# A nanobody on the basic surface of bS16

An arginine on a helix of the small ribosomal subunit protein bS16 offers a binder two kinds of contact: a charged tip for salt bridges and a long stem for nonpolar packing. Around it lie more basic residues, tyrosines and loops. Here a nanobody is varied against this site, each variant being made from the running best and compared with it. All structures and binding effects are computed, and none has been measured.

Target sequence: MAVKVRLLRGGRKGSPCYSIVAAASSSPRDGKFFEKLGVYHPMLKSENEKRFVVDEARVLHWFSCGAQPTDRVIKLLLNAKFALPEKIQKKWNLKMTKKTNKPKKKEKTA

Starting nanobody: EVQLVESGGGVVQPGGSLRLSCVASRIDVSESIMAWYRQTPGNQRDWLATIEDDGELYYADSVKGRFTVSRDNAKNTVYLQMNSLRPEDTALYYCRDDLYDYWGQGTLVTVSS

Here is the predicted structure of the unmutated complex.
Amino acid sequence: MAVKVRLLRGGRKGSPCYSIVAAASSSPRDGKFFEKLGVYHPMLKSENEKRFVVDEARVLHWFSCGAQPTDRVIKLLLNAKFALPEKIQKKWNLKMTKKTNKPKKKEKTA
Amino acid sequence: EVQLVESGGGVVQPGGSLRLSCVASRIDVSESIMAWYRQTPGNQRDWLATIEDDGELYYADSVKGRFTVSRDNAKNTVYLQMNSLRPEDTALYYCRDDLYDYWGQGTLVTVSS
């Protein structure tokens, strides 16, 4: 059984909110999950500490069990300066190299 | 740097339609959580609609059935189709990258006879 660390949409009317959850890959998007790991409030400003909150120890536990984060979760974790385990970081770095075509900065010669 | 540029606002009669566009640069709209908000004077910005990176769509109850969010990945553009417009829809409309907290400048929509 494959496990994902993903966002689960929730929250009140007019106030979008997500839970970060560990769930089976086969579970429906709005379905069952094993554990809630945190919350993400996109309407809050980036400097607000409550915008993205996770239980770091529980996240790392699930990663150690082989759980795979979705791209959205990785982006939020990296934006929060969370240190990803090496395997996940390497997979992400490879994926970003293939997907983004960053323009090379041309060096000026004197 | 990331830029989000909204357009398509204007003056329209009640019951009319408008399509707003949000052209993004230096981000890929298909890889982020993109959303539309609006703001009336003296009020907080209200969330309207979201399109997630996997294409899943969400709407606030106040606009459900009247507004449709979509995107064109080739143009790196997010759209908000607004139908059956009402005077209370008059507002400054913003495109936002919810994942990274980037905002556009806004485009004004006025619904009046």

Numbering is sequential along each chain, with no antibody scheme. Substitutions are always in the nanobody.

## The basic patch and its rim

With E31N in CDR1, predicted binding is weaker. The glutamate forms salt bridges with target K75 and K99, and the variant has no reliable placement. A neutral amide cannot offset those lysines, which probably accounts for the loss.

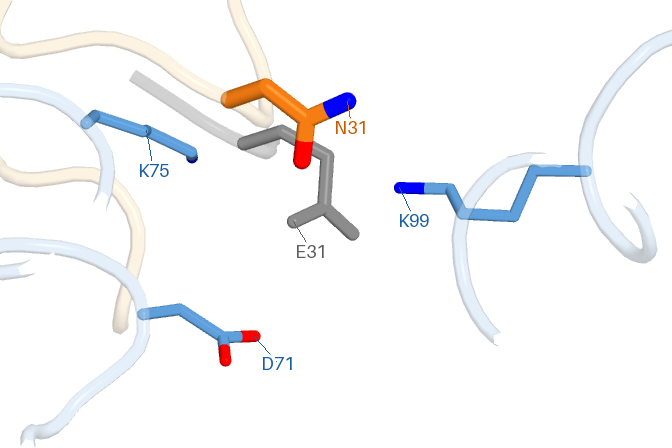
E31N beside target D71, K75 and K99, with the old side chain gray, the new one orange and target residues blue. Each close-up shows one of several predicted models, with close polar atoms joined by dashes; a bond that most other predictions lack is treated as absent in the text.

T50W in CDR2 is predicted to be very damaging. The threonine only grazes target R9 and Y18, and with tryptophan the complex becomes uncertain. There may be too little room for an indole.

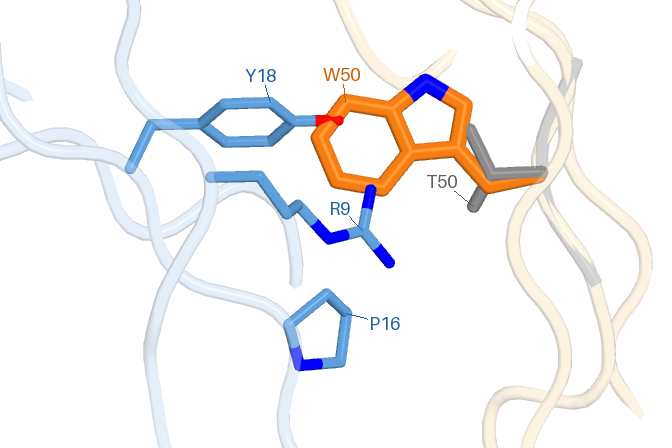
T50W, laid onto the earlier pose, near target R9, P16 and Y18.

D101L in CDR3 makes the modelled interaction much weaker. The aspartate rests against target K45 and S46 and hydrogen-bonds to S46. Leucine yields no dependable pose, perhaps because a projecting nonpolar group suits this polar rim poorly.

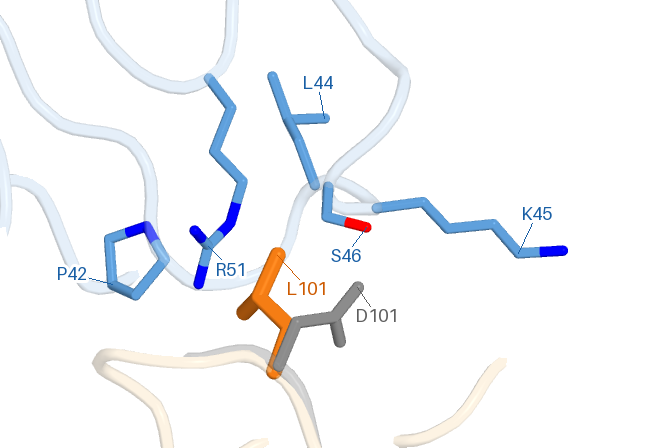
D101L, laid onto the earlier pose, near target K45, S46 and R51.

The CDR2 variant D53Y is expected to be a much weaker binder. The aspartate pairs with target R72, whereas the tyrosine variant finds no convincing fit. Lost charge and added bulk are both plausible causes.

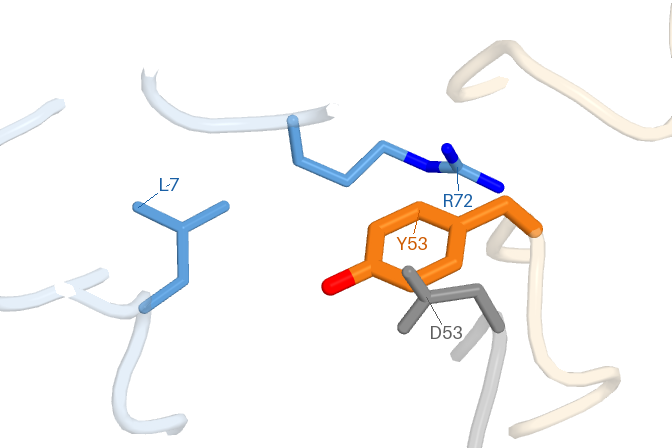
D53Y beside target L7 and R72.

Predicted binding is also far weaker for I33R/D54S/R96K, whose placement is unresolved. Originally, I33 lies against target R72, D54 pairs with R29 and R72, and R96 hydrogen-bonds to the backbone of P42 and L44. Adding positive charge and removing an acid beside arginines looks unfavorable, but no single substitution can be blamed.

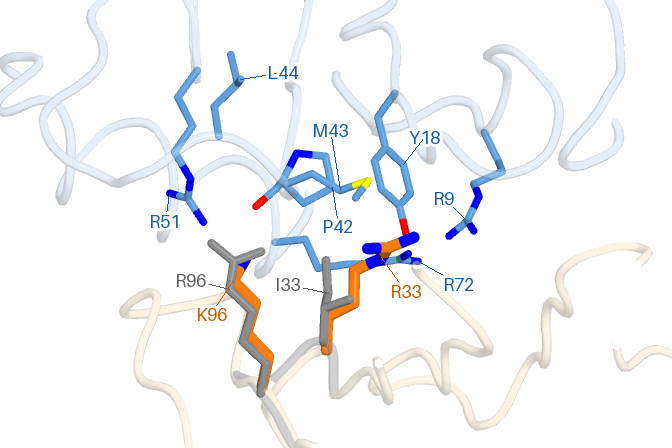
I33R and R96K, laid onto the earlier pose, with target R9, Y18, P42, L44 and R72.

## CDR3 along target Y40 and P42

D98I is predicted to be highly damaging. The aspartate lies against target P42, while its backbone hydrogen-bonds to Y40 and R51. Isoleucine keeps those backbone atoms, yet no clear binding mode emerges, so the side chain may help shape the loop.

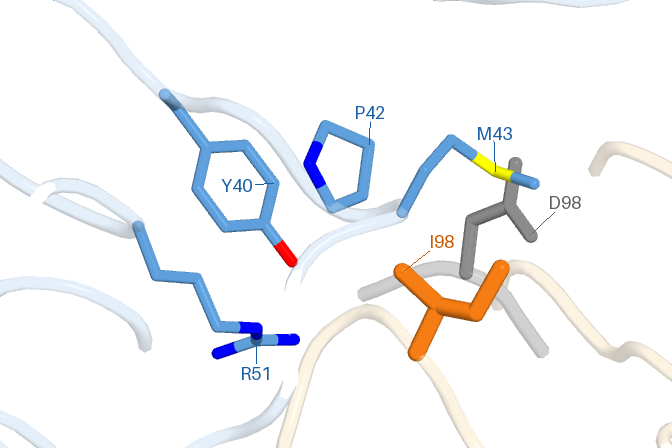
D98I beside target Y40, P42, M43 and R51.

With D98S, the modelled interaction again gets much weaker. Serine is small and polar but also leaves the pose in doubt. Bulk alone therefore seems an insufficient explanation, and the carboxylate itself may matter.

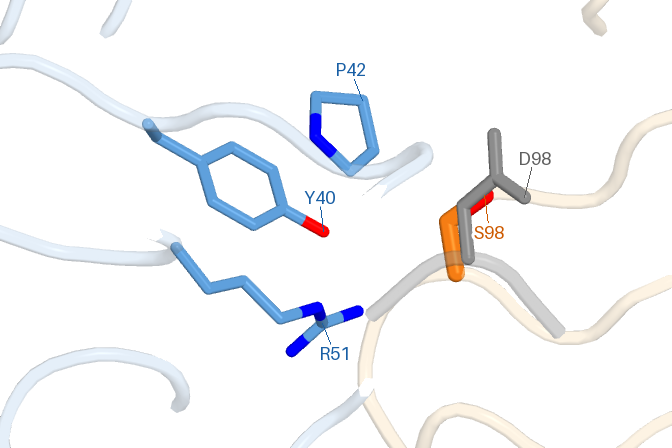
D98S, laid onto the earlier pose, near target Y40, P42 and R51.

Y58H/R96K/L99P is expected to bind far more weakly. In the running best, Y58 leans on target R9, and L99 touches K75 and L76 while its backbone hydrogen-bonds to R51. The variant cannot be placed reliably. Proline lacks an amide hydrogen and could distort CDR3, though its effect is not isolated.

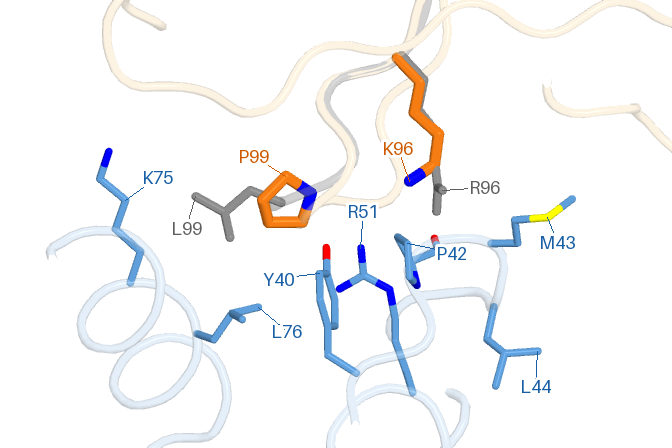
L99P and R96K, laid onto the earlier pose, with target P42, R51, K75 and L76.

## The R72 helix and the flanking loops

I33M in CDR1 gives stronger predicted binding and becomes the running best. Isoleucine contacts only target R72, while methionine also reaches Y18 and Y40. Its longer, flexible chain appears to fill the space between the arginine stem and the rings.

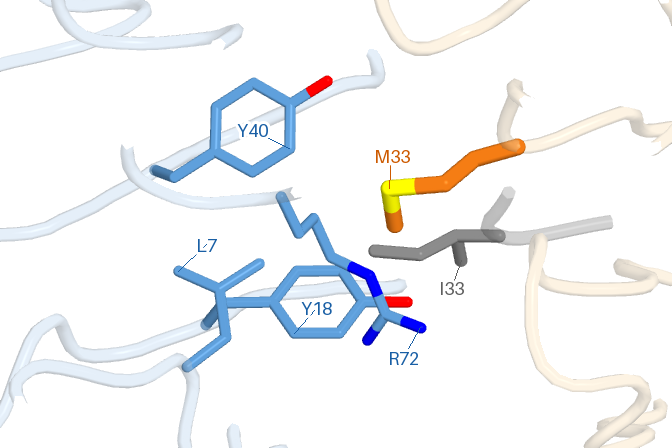
I33M among target L7, Y18, Y40 and R72.

The modelled interaction gets stronger again with E56F/R96K/D101P, which is carried forward. F56 lies against target R29, as the glutamate did, where a ring could favor cation–π contact. K96 keeps the hydrogen bond to the P42 backbone but loses contact with M43 and L44. P101 touches S46 without hydrogen bonding, and removes an acid from near target E47.

Elsewhere, nanobody T50 gains a hydrogen bond to R9, while the E31–K75 and D54–R72 salt bridges lapse and W47 leaves M43. The gain belongs to the set as a whole, although it shows that R96K can be accommodated.

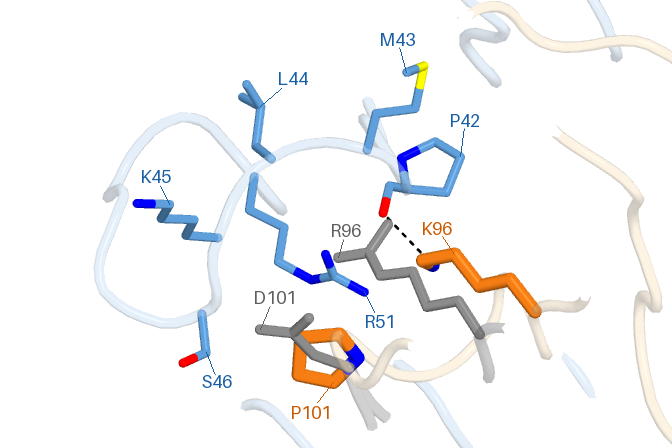
R96K and D101P beside target P42, L44, S46 and R51.

F56V/D98Y/Y100G is predicted to be severely damaging and has no trustworthy pose. It removes the ring beside target R29, replaces the aspartate against P42 and strips away a lightly engaged tyrosine. Position 98 is a suspect given its earlier variants, but the others may contribute.

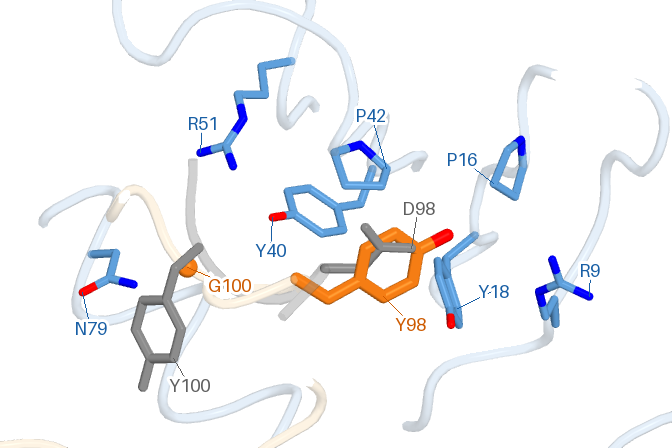
D98Y and Y100G with target Y40, P42, R51 and N79.

With S32D in CDR1, predicted binding is much stronger, and this variant becomes the running best. Serine hardly reaches target R72, whereas aspartate forms a salt bridge with K75. Nanobody E31 regains its own bridge to K75 in place of a backbone hydrogen bond, and E52 shifts from R29 and R72 toward R9 and Y18. An underused position now supplies charge complementary to the helix, the likely source of the gain.

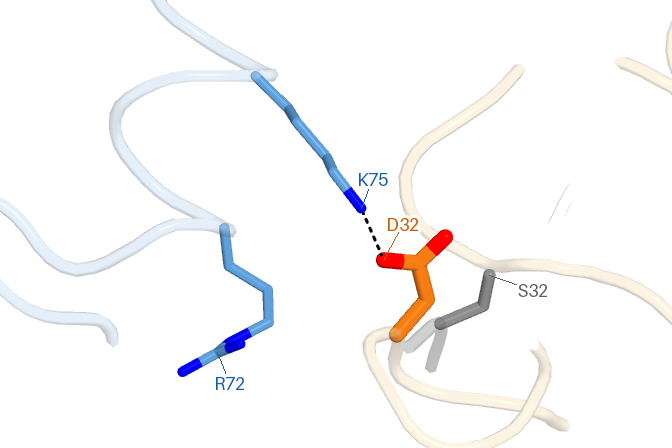
S32D beside target R72 and K75.

## The helix edge and the CDR2 face

Y100W in CDR3 is expected to make a much weaker binder. The tyrosine merely brushes the target, while tryptophan settles against K75 and N79, and nanobody E52 loses its packing on Y18. These contacts do not readily explain so large a drop.

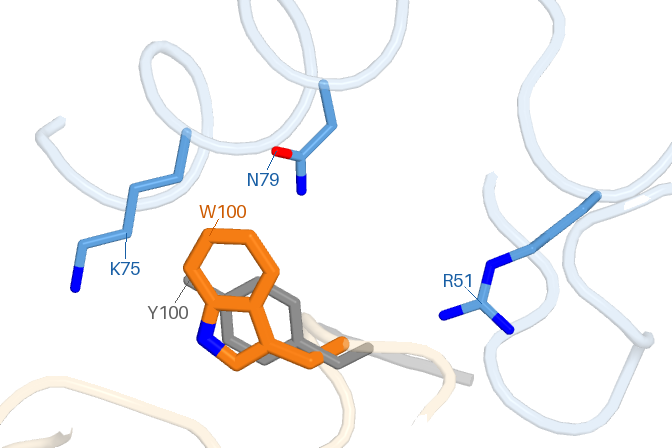
Y100W beside target R51, K75 and N79.

F56D weakens the modelled interaction. Phenylalanine lies against target R29, but aspartate makes no lasting contact. Despite its complementary charge, it is probably too short to replace the ring's packing.

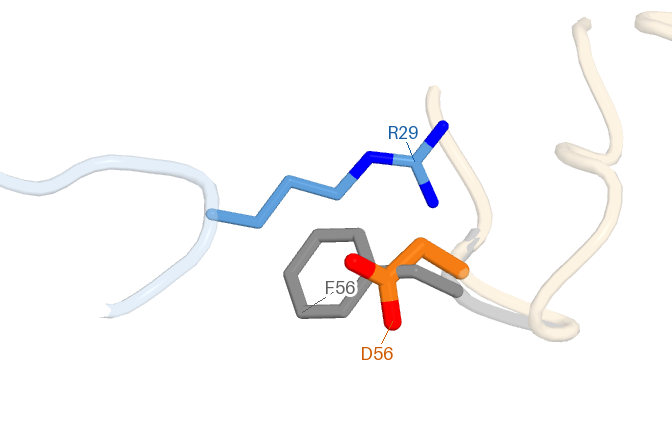
F56D beside target R29.

E52D is predicted to be very damaging. The glutamate pairs with target R9 and both hydrogen-bonds to and rests on Y18. Aspartate keeps the charge but leaves the placement uncertain, suggesting that reach is essential here.

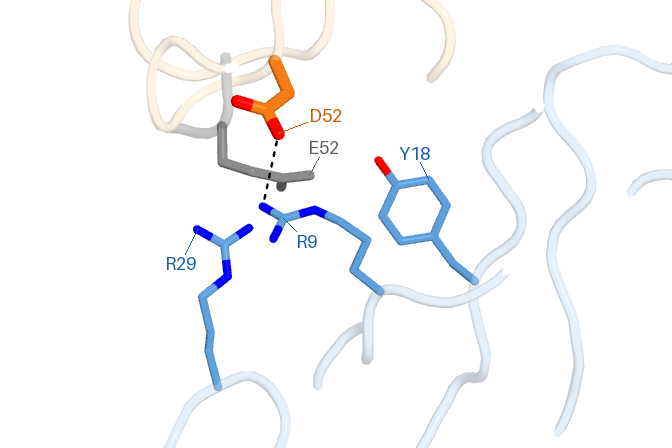
E52D beside target R9, Y18 and R29.

For D32E/Y58D/Y100W, predicted binding is far weaker. The pose moves, and the acid at 32 switches from target K75 to R72. D58 gives up the tyrosine's packing on R9 and hydrogen bond to R29, while W100 only skims P42 and M43. Nanobody D98 gains a hydrogen bond to Y18, but E52 loses both R9 and Y18. Y100W is unfavorable alone, so the other substitutions are hard to judge.

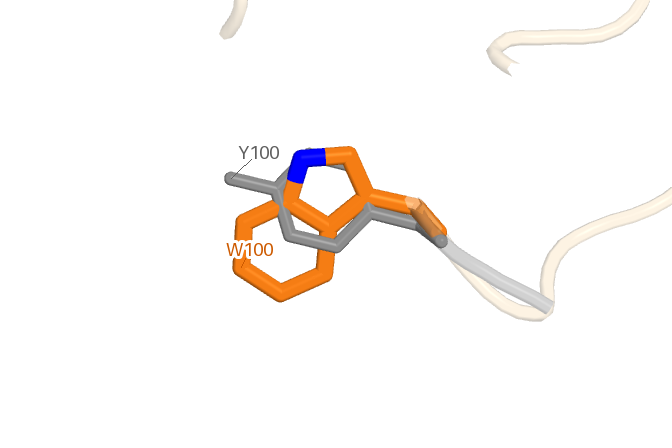
Y100W, with the old binder laid onto the new pose and no target residue close enough to draw.

## CDR3 between helix and loop

L99Y makes the modelled interaction much weaker. Like leucine, tyrosine contacts target R72, K75 and L76 and keeps a backbone hydrogen bond to Y40. However, nanobody E31 loses its bridge to K75, and E52 trades R9 and its packing on Y18 for R29. The larger ring may disturb how the other loops sit.

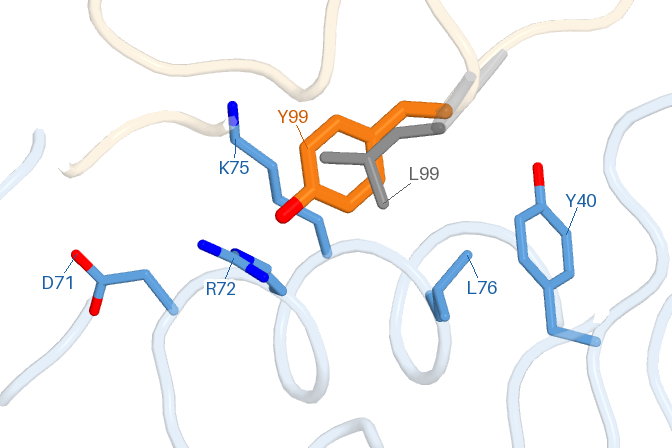
L99Y beside target Y40, R72, K75 and L76.

D54T/D98F/P101Y is expected to be a far weaker binder, with no credible pose. It removes the acid paired with target R29 and introduces rings where D98 meets P42 and P101 meets S46 and R51. Crowding in CDR3 is possible, but the effects cannot be separated.

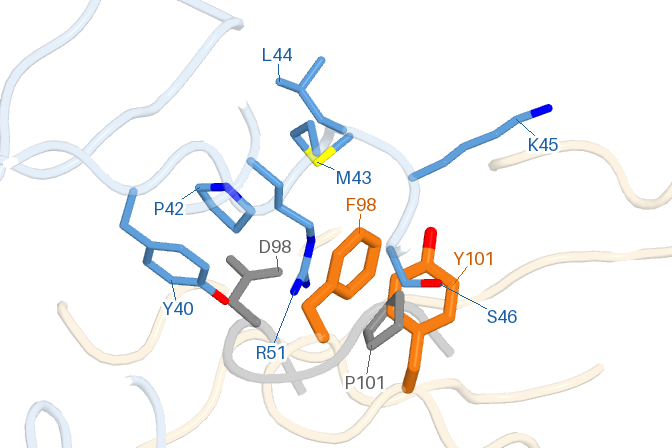
P101Y and D98F with target Y40, P42, S46 and R51.

Y58H/L99F/P101D is predicted to be strongly damaging. In a shifted pose, H58 still touches target R9 but lacks the hydrogen bond to R29. F99 loses Y40 and L76 and picks up D71, while D101 forms a salt bridge with R51. Nanobody E31 and D32 both lose their bridges to K75, which seemingly outweighs the new pairing.

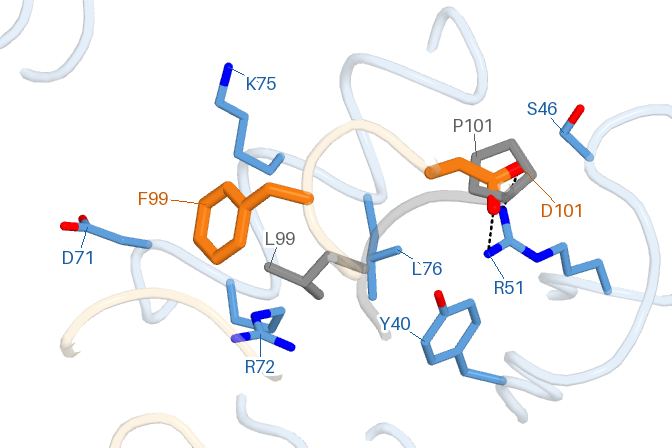
L99F and P101D with target S46, R51, D71, R72, K75 and L76.

## What bS16 asks of a binder

The best design overall carries S32D/I33M/E56F/R96K/D101P. Its predicted binding is much stronger than that of the starting nanobody, and its interface is modelled with confidence.

Final sequence: EVQLVESGGGVVQPGGSLRLSCVASRIDVSEDMMAWYRQTPGNQRDWLATIEDDGFLYYADSVKGRFTVSRDNAKNTVYLQMNSLRPEDTALYYCKDDLYPYWGQGTLVTVSS

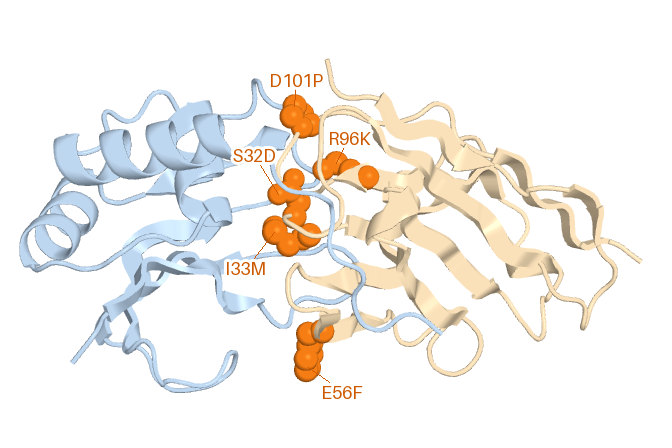
The whole final complex, with the target pale blue, the nanobody pale orange and side chains that differ from the start as orange spheres.

The predictions favor acids that reach specific basic partners: nanobody E31 and D32 for target K75, D53 for R72 and the full length of E52 for R9 and Y18. D54 pairs with R29, though it is never varied alone.

Between these charges, they favor a flexible methionine at 33 against target L7, Y18 and R72, a small residue at 50, and phenylalanine over aspartate at 56. Y58 spans target R9 and R29, but is changed only alongside other positions.

In CDR3, the preferred residues are aspartate at 98 beside target Y40 and P42, leucine at 99 against the helix, and tyrosine over tryptophan at 100. K96 and P101 are supported only together with F56. Nanobody framework residues Y37 and W47 meet the target loop around P16, and R71, A74 and N76 meet its tail, but none of these is varied.

The predictions argue against neutralizing E31 or D53, shortening E52, replacing D98, putting leucine at 101, or adding aromatic bulk at 50, 99 or 100. An acid is not automatically useful on this basic surface, and appears to help where it reaches a partner without costing existing packing.